The starting design is a 66-residue helical minibinder against a Peptidase S24/S26A/S26B/S26C domain-containing protein from Eubacterium. Every structure and outcome here is predicted, with no binding measurements behind it.

Target sequence: MSKQVRLQQMYNVMEEMLNSGGTVNFNPRGYSMCPTLRNDGDRVVIKKINSLKKYDLPLYIRPDGSFVLHRVISVNKDGTYNICGDNQWNIEHNVKHSQVVGVVTTIERKGKRFSVNNPLYRIYVVFWVAIRPLRHIVFGGIRKLKKAIMRSIGKKNI

Starting design: MSEEEEEEEESDREDDQQLLRDLMENVVEHGSERALELMIELAKRYPVDDPEAVERVERKFEELQQ

Co-folded model of the target and the binder:
């Protein structure tokens, strides 16, 4: 049986849970949303939503059947979404709403819960997204500096 | 079959197992009778490495049928 068939069956369970106003809760995996979501104990609460707006954090399915939890950067005129992880640089374009399972409404960290409507969280999200180009340049500069240092060390060892 | 293909397949199975365990926890806590039924059918086709989790889902399903 193909991976796509397995993931579709898991999606059907999630959809059943969400359709009656229910929730799906899970622990984020990976580092693509770090530091916003950490893979070592954070939990998210997901609810069904009819449409996404900028800065929403959807759970969605890629064409290969994988589940992804990333940030809406912008909404296109045709109603598709442009999405990027908070710790990533590349934007995934034209994500359709038909791919969306739901949206994060609540984040739990260290036993404390907060809504994504919390003003401090919203200020953080706007700020973190806004400085993404600067964050990308700084990482590039650090990489260039490390390369120059390694080149200097190599010359001394000759 | 190469070792890279075996390693990739083992990693995909580990990821699938974790997602299955997460889903089972969710259906036990908040699932409808239909969601539990779908989860039980999924678990029959894709064995879960945690048989106690499967047992909890089945017990909850039977509880709701009464």

The binder lays its first two helices against a target helix and a neighbouring strand. Its Leu19, Leu20, Leu23 and Val27 cover the target's Met10, Met14 and Met17, while its acidic residues pair with the target's Lys3, Arg6, Arg29 and Arg43. Each step edits the current lead, initially this design. Edited residues are always the binder's, and their contact partners the target's.

Q: Asp16 in the first helix forms a salt bridge with Arg6, and Arg45 in the second grazes Met1 and Gln9. After Asp16 to Glu and Arg45 to Gln, does predicted binding go down?

A: No, it goes up, and this becomes the current lead. Glu16 keeps the bridge and Gln45 hydrogen bonds to Gln9. Longer reach, or less positive charge near a basic patch of the target, may help.

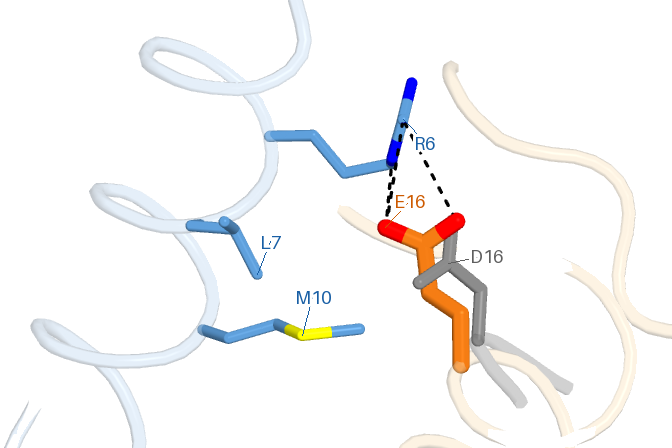
Asp16 to Glu near the target's Arg6 and Met10, with the old side chain gray, the new one orange and target residues blue. In every panel, a dashed line is a polar contact in that particular model; the text follows the consensus of the predictions, so the two can differ.

Q: Leu19 and Leu23 in the first helix both rest on Met10 and Met14, with Leu19 also reaching Phe67. How do Leu19 to Asn and Leu23 to Glu compare with the current lead?

A: They are predicted to underperform it badly, and no reliable binding pose emerges. Polar side chains probably give up water here without finding partners on the greasy surface.

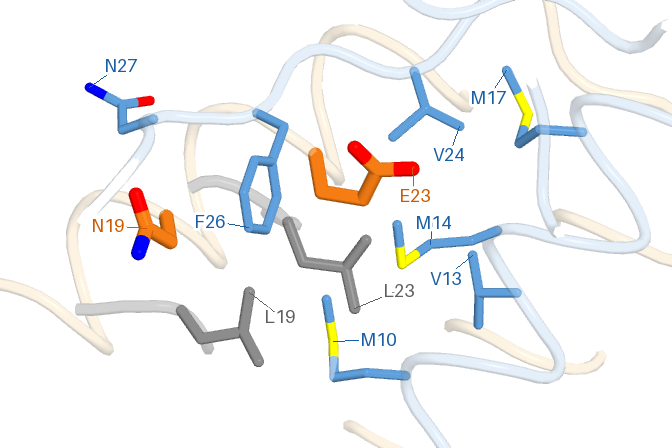
Leu19 to Asn and Leu23 to Glu near the target's Met10, Met14 and Phe26.

Q: Asp22 in the first helix lies against Phe26, and Leu42 in the second against Gln9 and Met10. Could Asp22 to Leu and Leu42 to Glu tighten the hold?

A: No, the predicted hold is far looser, with no convincing placement. Either losing an acid near the target's arginines or putting a charge beside its Met10 could be responsible.

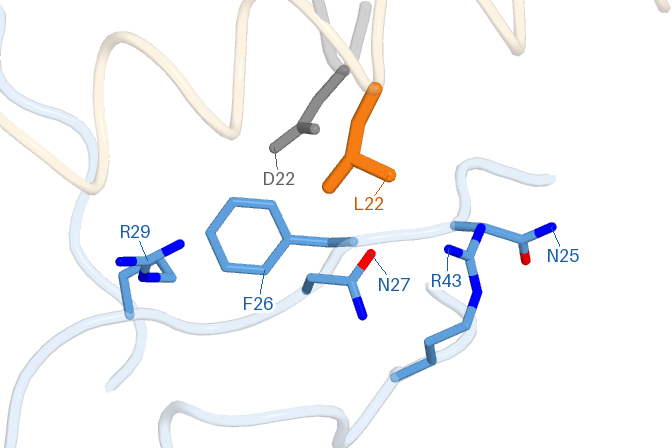
Asp22 to Leu near the target's Phe26, Arg29 and Arg43.

Q: In the first helix, Asp15 has no lasting contact and Leu20 touches Met10. Are Asp15 to Ala and Leu20 to Ile a gain, a loss or a wash?

A: A predicted gain, and both edits carry forward. Ile20 still touches Met10 and Ala15 has no steady partner, so contacts do not explain it. Alanine's preference for helices might contribute.

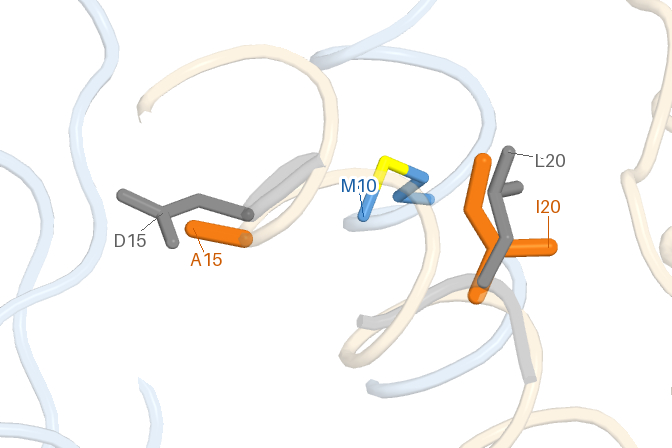
Asp15 to Ala and Leu20 to Ile, with the target's Met10.

Q: Asn26 in the first helix touches Met17, Val24 and Asn25, hydrogen bonding to the last one's backbone, while Gln45 now only brushes Gln9. With Asn26 to Ser and Gln45 to Arg, would binding suffer?

A: Yes, it is predicted to suffer, so the current lead stays. Ser26 keeps Met17 and the backbone bond but loses the packing along the strand, and Arg45 makes only glancing contacts. Reduced coverage may matter, even though Asp22 gains a bond to Asn27's backbone.

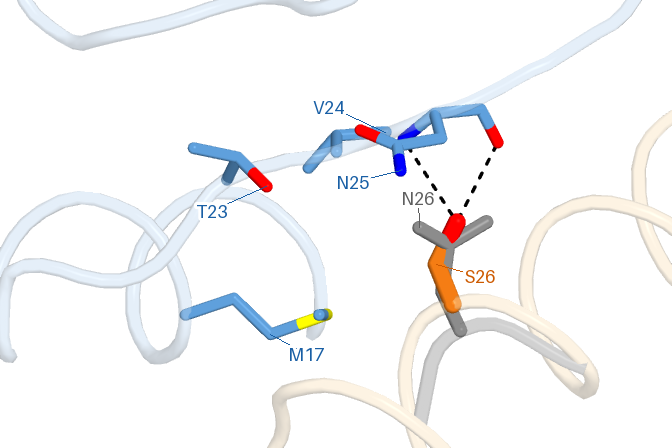
Asn26 to Ser near the target's Met17, Val24 and Asn25.

Q: Ile20 sits on Met10 and Leu42 on Gln9. Will Ile20 to Leu and Leu42 to Arg engage the target more strongly?

A: No, less strongly in the prediction. Leu20 keeps Met10, while Arg42 touches Gln9 and Arg6. Repulsion between the two arginines is plausible, though undoing the isoleucine may also cost something.

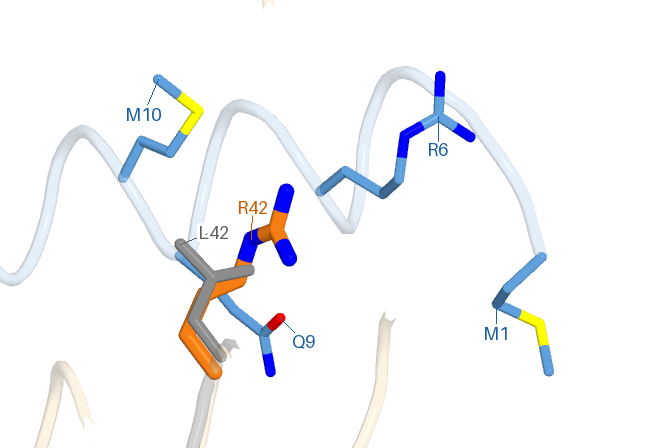
Leu42 to Arg near the target's Arg6 and Gln9.

Q: Asp22 touches Phe26 and pairs with Arg29, and Leu42 meets Gln9. After Asp22 to Glu and Leu42 to Trp, does predicted binding go down?

A: Yes, steeply. Glu22 switches its bridge to Arg43, keeps Phe26 and adds packing and a backbone bond at Asn27. Trp42 hydrogen bonds to Gln9 and reaches Met10. These contacts look favorable and leave the loss unexplained, although larger side chains may strain the fit.

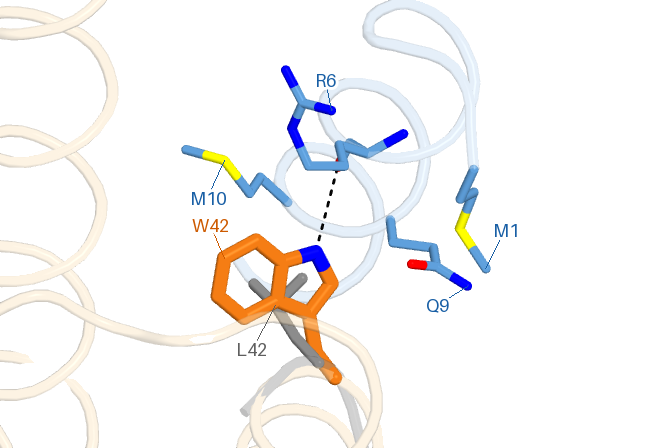
Leu42 to Trp near the target's Gln9 and Met10.

Q: Leu42 rests on Gln9, which Gln45 skims. How do Leu42 to Met and Gln45 to Lys compare with the current lead?

A: They probably underperform it. Met42 touches Gln9 and Met10, and Lys45 lies on Met1. Methionine's flexibility may be costly, as may a positive charge near the target's basic patch.

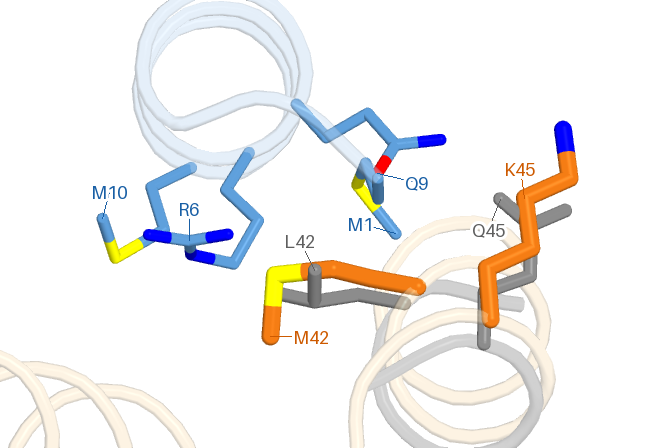
Leu42 to Met and Gln45 to Lys near the target's Met1, Gln9 and Met10.

Q: The binder's Glu16 lies along Arg6 in a salt bridge, and Met39 in the second helix covers Val13. Could Glu16 to Phe and Met39 to Trp tighten the hold?

A: No, the predicted hold is looser. Phe16 touches Arg6 and Met10, and Trp39 scarcely reaches Val13. Elsewhere Leu19 leaves Phe67, while Asp12 gains a bridge to Lys3. The rings seem poor replacements for a charge pair and a pliable side chain.

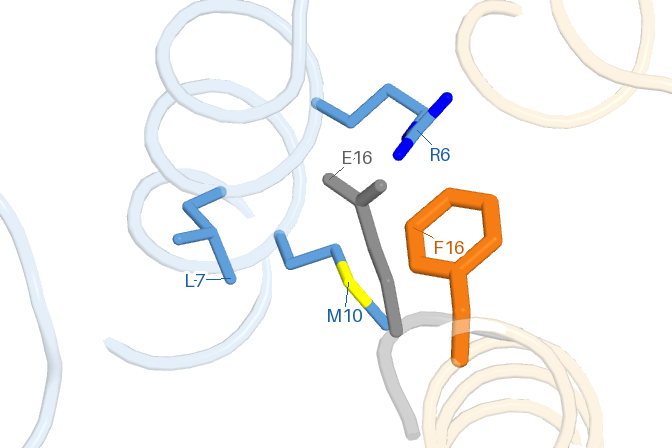
Glu16 to Phe near the target's Arg6 and Met10.

Q: Arg34 in the second helix lies against the target's Glu16, and Leu42 against Gln9. Are Arg34 to Phe and Leu42 to Met a gain, a loss or a wash?

A: A large predicted loss, although both keep their partners. Met42 also appeared in a milder loss, which casts suspicion on Phe34: it removes a positive charge beside a target acid.

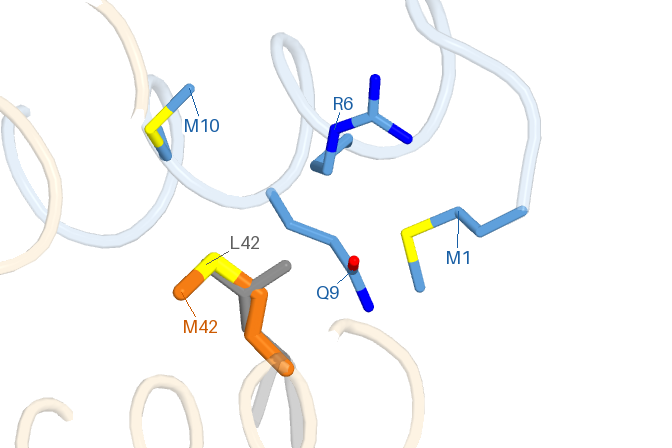
Leu42 to Met near the target's Gln9 and Met10.

Q: Glu29 in the first helix lightly touches Asn25 and Arg43, and Leu42 sits on Gln9. With Glu29 to Arg and Leu42 to Phe, would binding suffer?

A: Yes, it is expected to suffer. The binder's Arg29 has no steady partner, while Phe42 spreads over Arg6, Gln9 and Met10. Reversing a charge near the target's Arg43 may hurt, or the ring may fit less well than leucine.

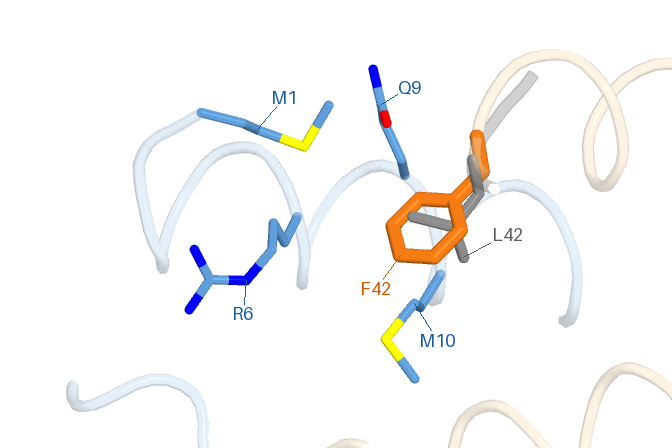
Leu42 to Phe near the target's Arg6, Gln9 and Met10.

Q: Gln18 in the first helix leans on Arg29, and Ile40 in the second has no regular contact. Will Gln18 to Ala and Ile40 to Val engage the target more strongly?

A: Yes, more strongly in the prediction, making this the current lead. Ala18 still meets Arg29 and Val40 stays out of contact. Asp22 gains a bond to Asn27's backbone, Glu25 a bridge to Arg43 and Asn26 another bond to Asn25. Trimming may let the helix settle against the strand.

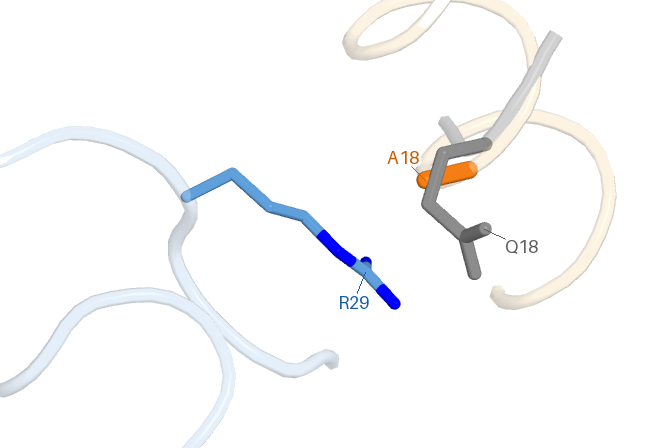
Gln18 to Ala beside the target's Arg29.

Q: Leu23 covers Met10 and Met14, and Tyr46, in the loop after the second helix, rests on Arg6. After Leu23 to Asn and Tyr46 to Leu, does predicted binding go down?

A: Yes, sharply, and the pose becomes uncertain. A polar residue at 23 again accompanies a collapse, suggesting that the methionines need a hydrophobic partner, though losing tyrosine may contribute.

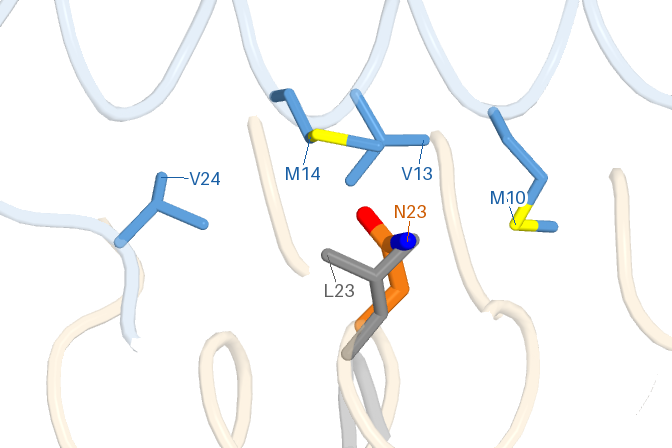
Leu23 to Asn near the target's Met10 and Met14.

Q: His30, ending the first helix, touches Met17 and hydrogen bonds to Thr23's backbone, while Ser32 in the following loop bonds to the target's Glu16. How do His30 to Ala and Ser32 to Asn compare with the current lead?

A: They probably outperform it, and both are kept. Ala30 stays on Met17, and Asn32 joins it there while bonding to Ser20. Asp12 regains Lys3 and Leu42 regains Met10, though some contacts lapse, including Glu25's bridge to Arg43. A smaller residue at 30 may make room for asparagine.

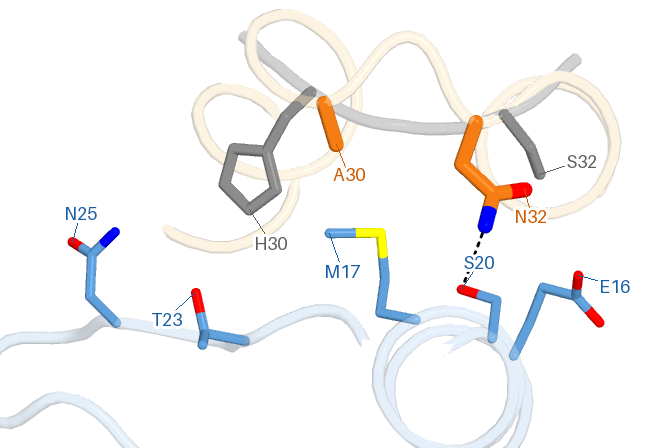
His30 to Ala and Ser32 to Asn near the target's Glu16, Met17 and Ser20.

Q: Leu19 nestles against Met10, Phe26 and Phe67, while Ala53 in the third helix has no steady contact. Could Leu19 to Phe and Ala53 to Leu tighten the hold?

A: No, the predicted hold stays similar, and neither is kept. Phe19 adds Met14 and Leu53 finds no partner, while Asp12 loses Lys3 and Leu42 loses Met10. This hydrophobic site appears to accept a ring without clear benefit.

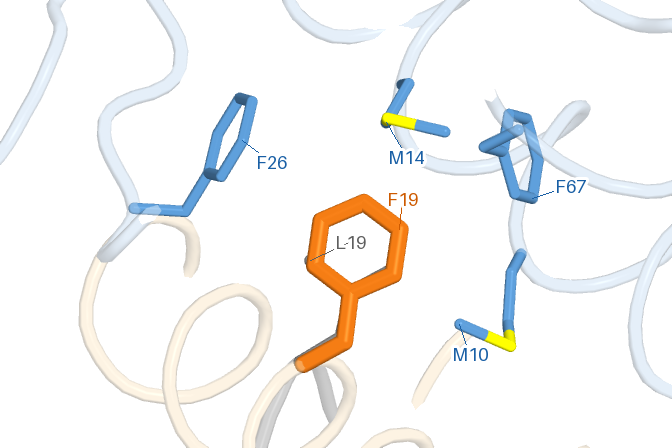
Leu19 to Phe among the target's Met10, Met14, Phe26 and Phe67.

Q: In the second helix, Glu33 has no lasting partner and Gln45 now rests on Met1. Are Glu33 to Leu and Gln45 to Glu a gain, a loss or a wash?

A: A predicted loss. Leu33 stays unengaged and Glu45 keeps Met1, but Asp22 loses a bridge to Arg43 and Asn26 a bond to Asn25. These distant changes hint at a shifted pose, with no clear cause.

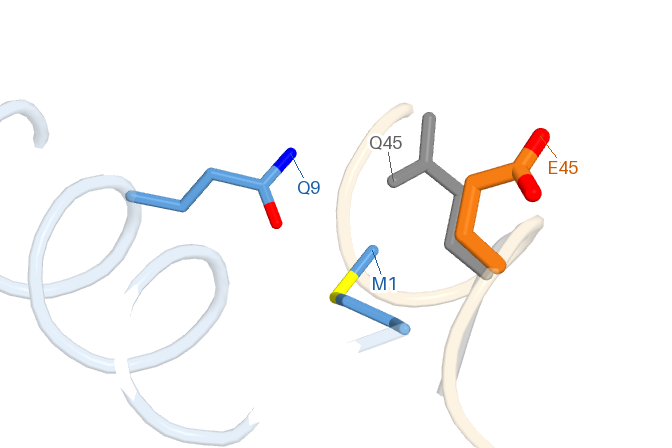
Gln45 to Glu near the target's Met1 and Gln9.

Q: The binder's Glu16 pairs with Arg6, while Asn26 touches Val24 and bonds twice to Asn25. With Glu16 to Gln and Asn26 to Arg, would binding suffer?

A: Yes, it is predicted to suffer heavily, leaving no dependable pose. Glutamine cannot form the salt bridge, and arginine is probably too long for the spot beside the strand.

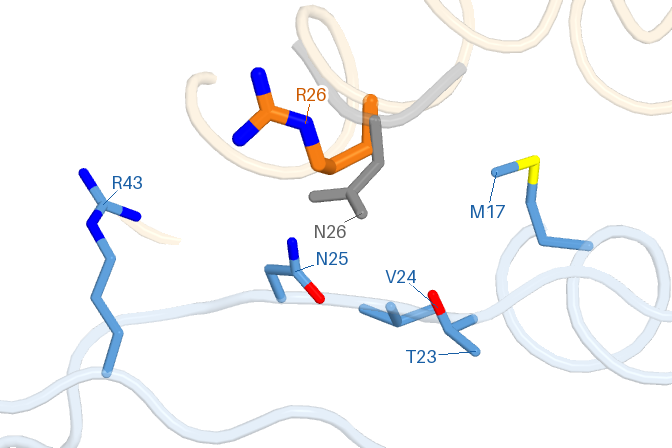
Asn26 to Arg near the target's Val24, Asn25 and Arg43.

Q: In the second helix, Ala35 sits against the target's Glu16 and Met17, and Met39 against Val13. Will Ala35 to His and Met39 to Tyr engage the target more strongly?

A: No, far less strongly in the prediction, with no trustworthy placement. Two rings probably crowd the place where the helices meet closely.

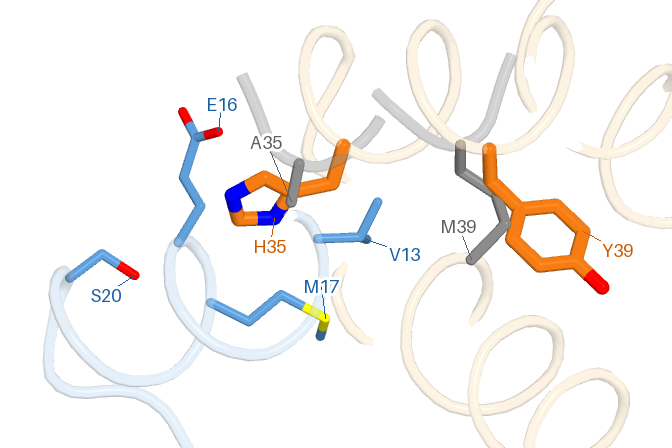
Ala35 to His and Met39 to Tyr near the target's Val13, Glu16 and Met17.

The best design overall carries Asp15 to Ala, Asp16 to Glu, Gln18 to Ala, Leu20 to Ile, His30 to Ala, Ser32 to Asn, Ile40 to Val and Arg45 to Gln. It is predicted to bind far better than the start, with a confidently modelled interface.

Final design: MSEEEEEEEESDREAEQALIRDLMENVVEAGNERALELMVELAKQYPVDDPEAVERVERKFEELQQ

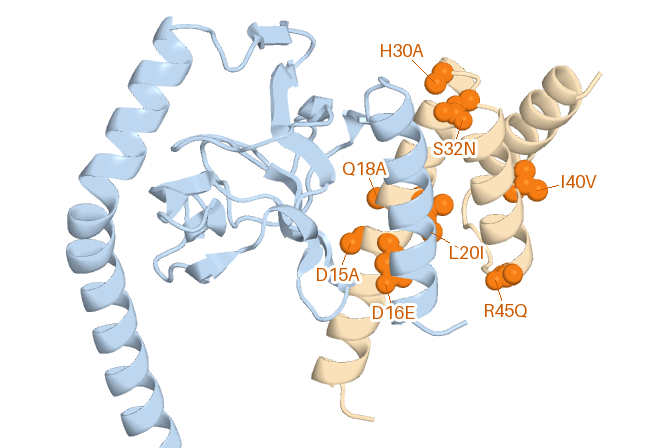
The final complex, with the target pale blue, the binder pale orange and side chains that differ from the start as orange spheres.

Because edits came in pairs, single-position lessons remain inferences. The predictions favor a hydrophobic centre, with binder Leu19 (or Phe), Ile20 and Leu23 covering the target's Met10, Met14, Phe26 and Phe67. They favor small residues at binder positions 30 and 35 against Met17, Met39 on Val13, and Leu42, which no tested replacement improved on, beside Gln9.

Around that centre, they favor binder Glu16 at the target's Arg6, Asp22 near Arg43, Asn26 at Asn25, Asn32 at Ser20, Arg34 beside the target's Glu16, and neutral Gln45 near Met1. They disfavor polar residues in the centre, rings at binder positions 35 and 39, and new positive charges near the target's arginines.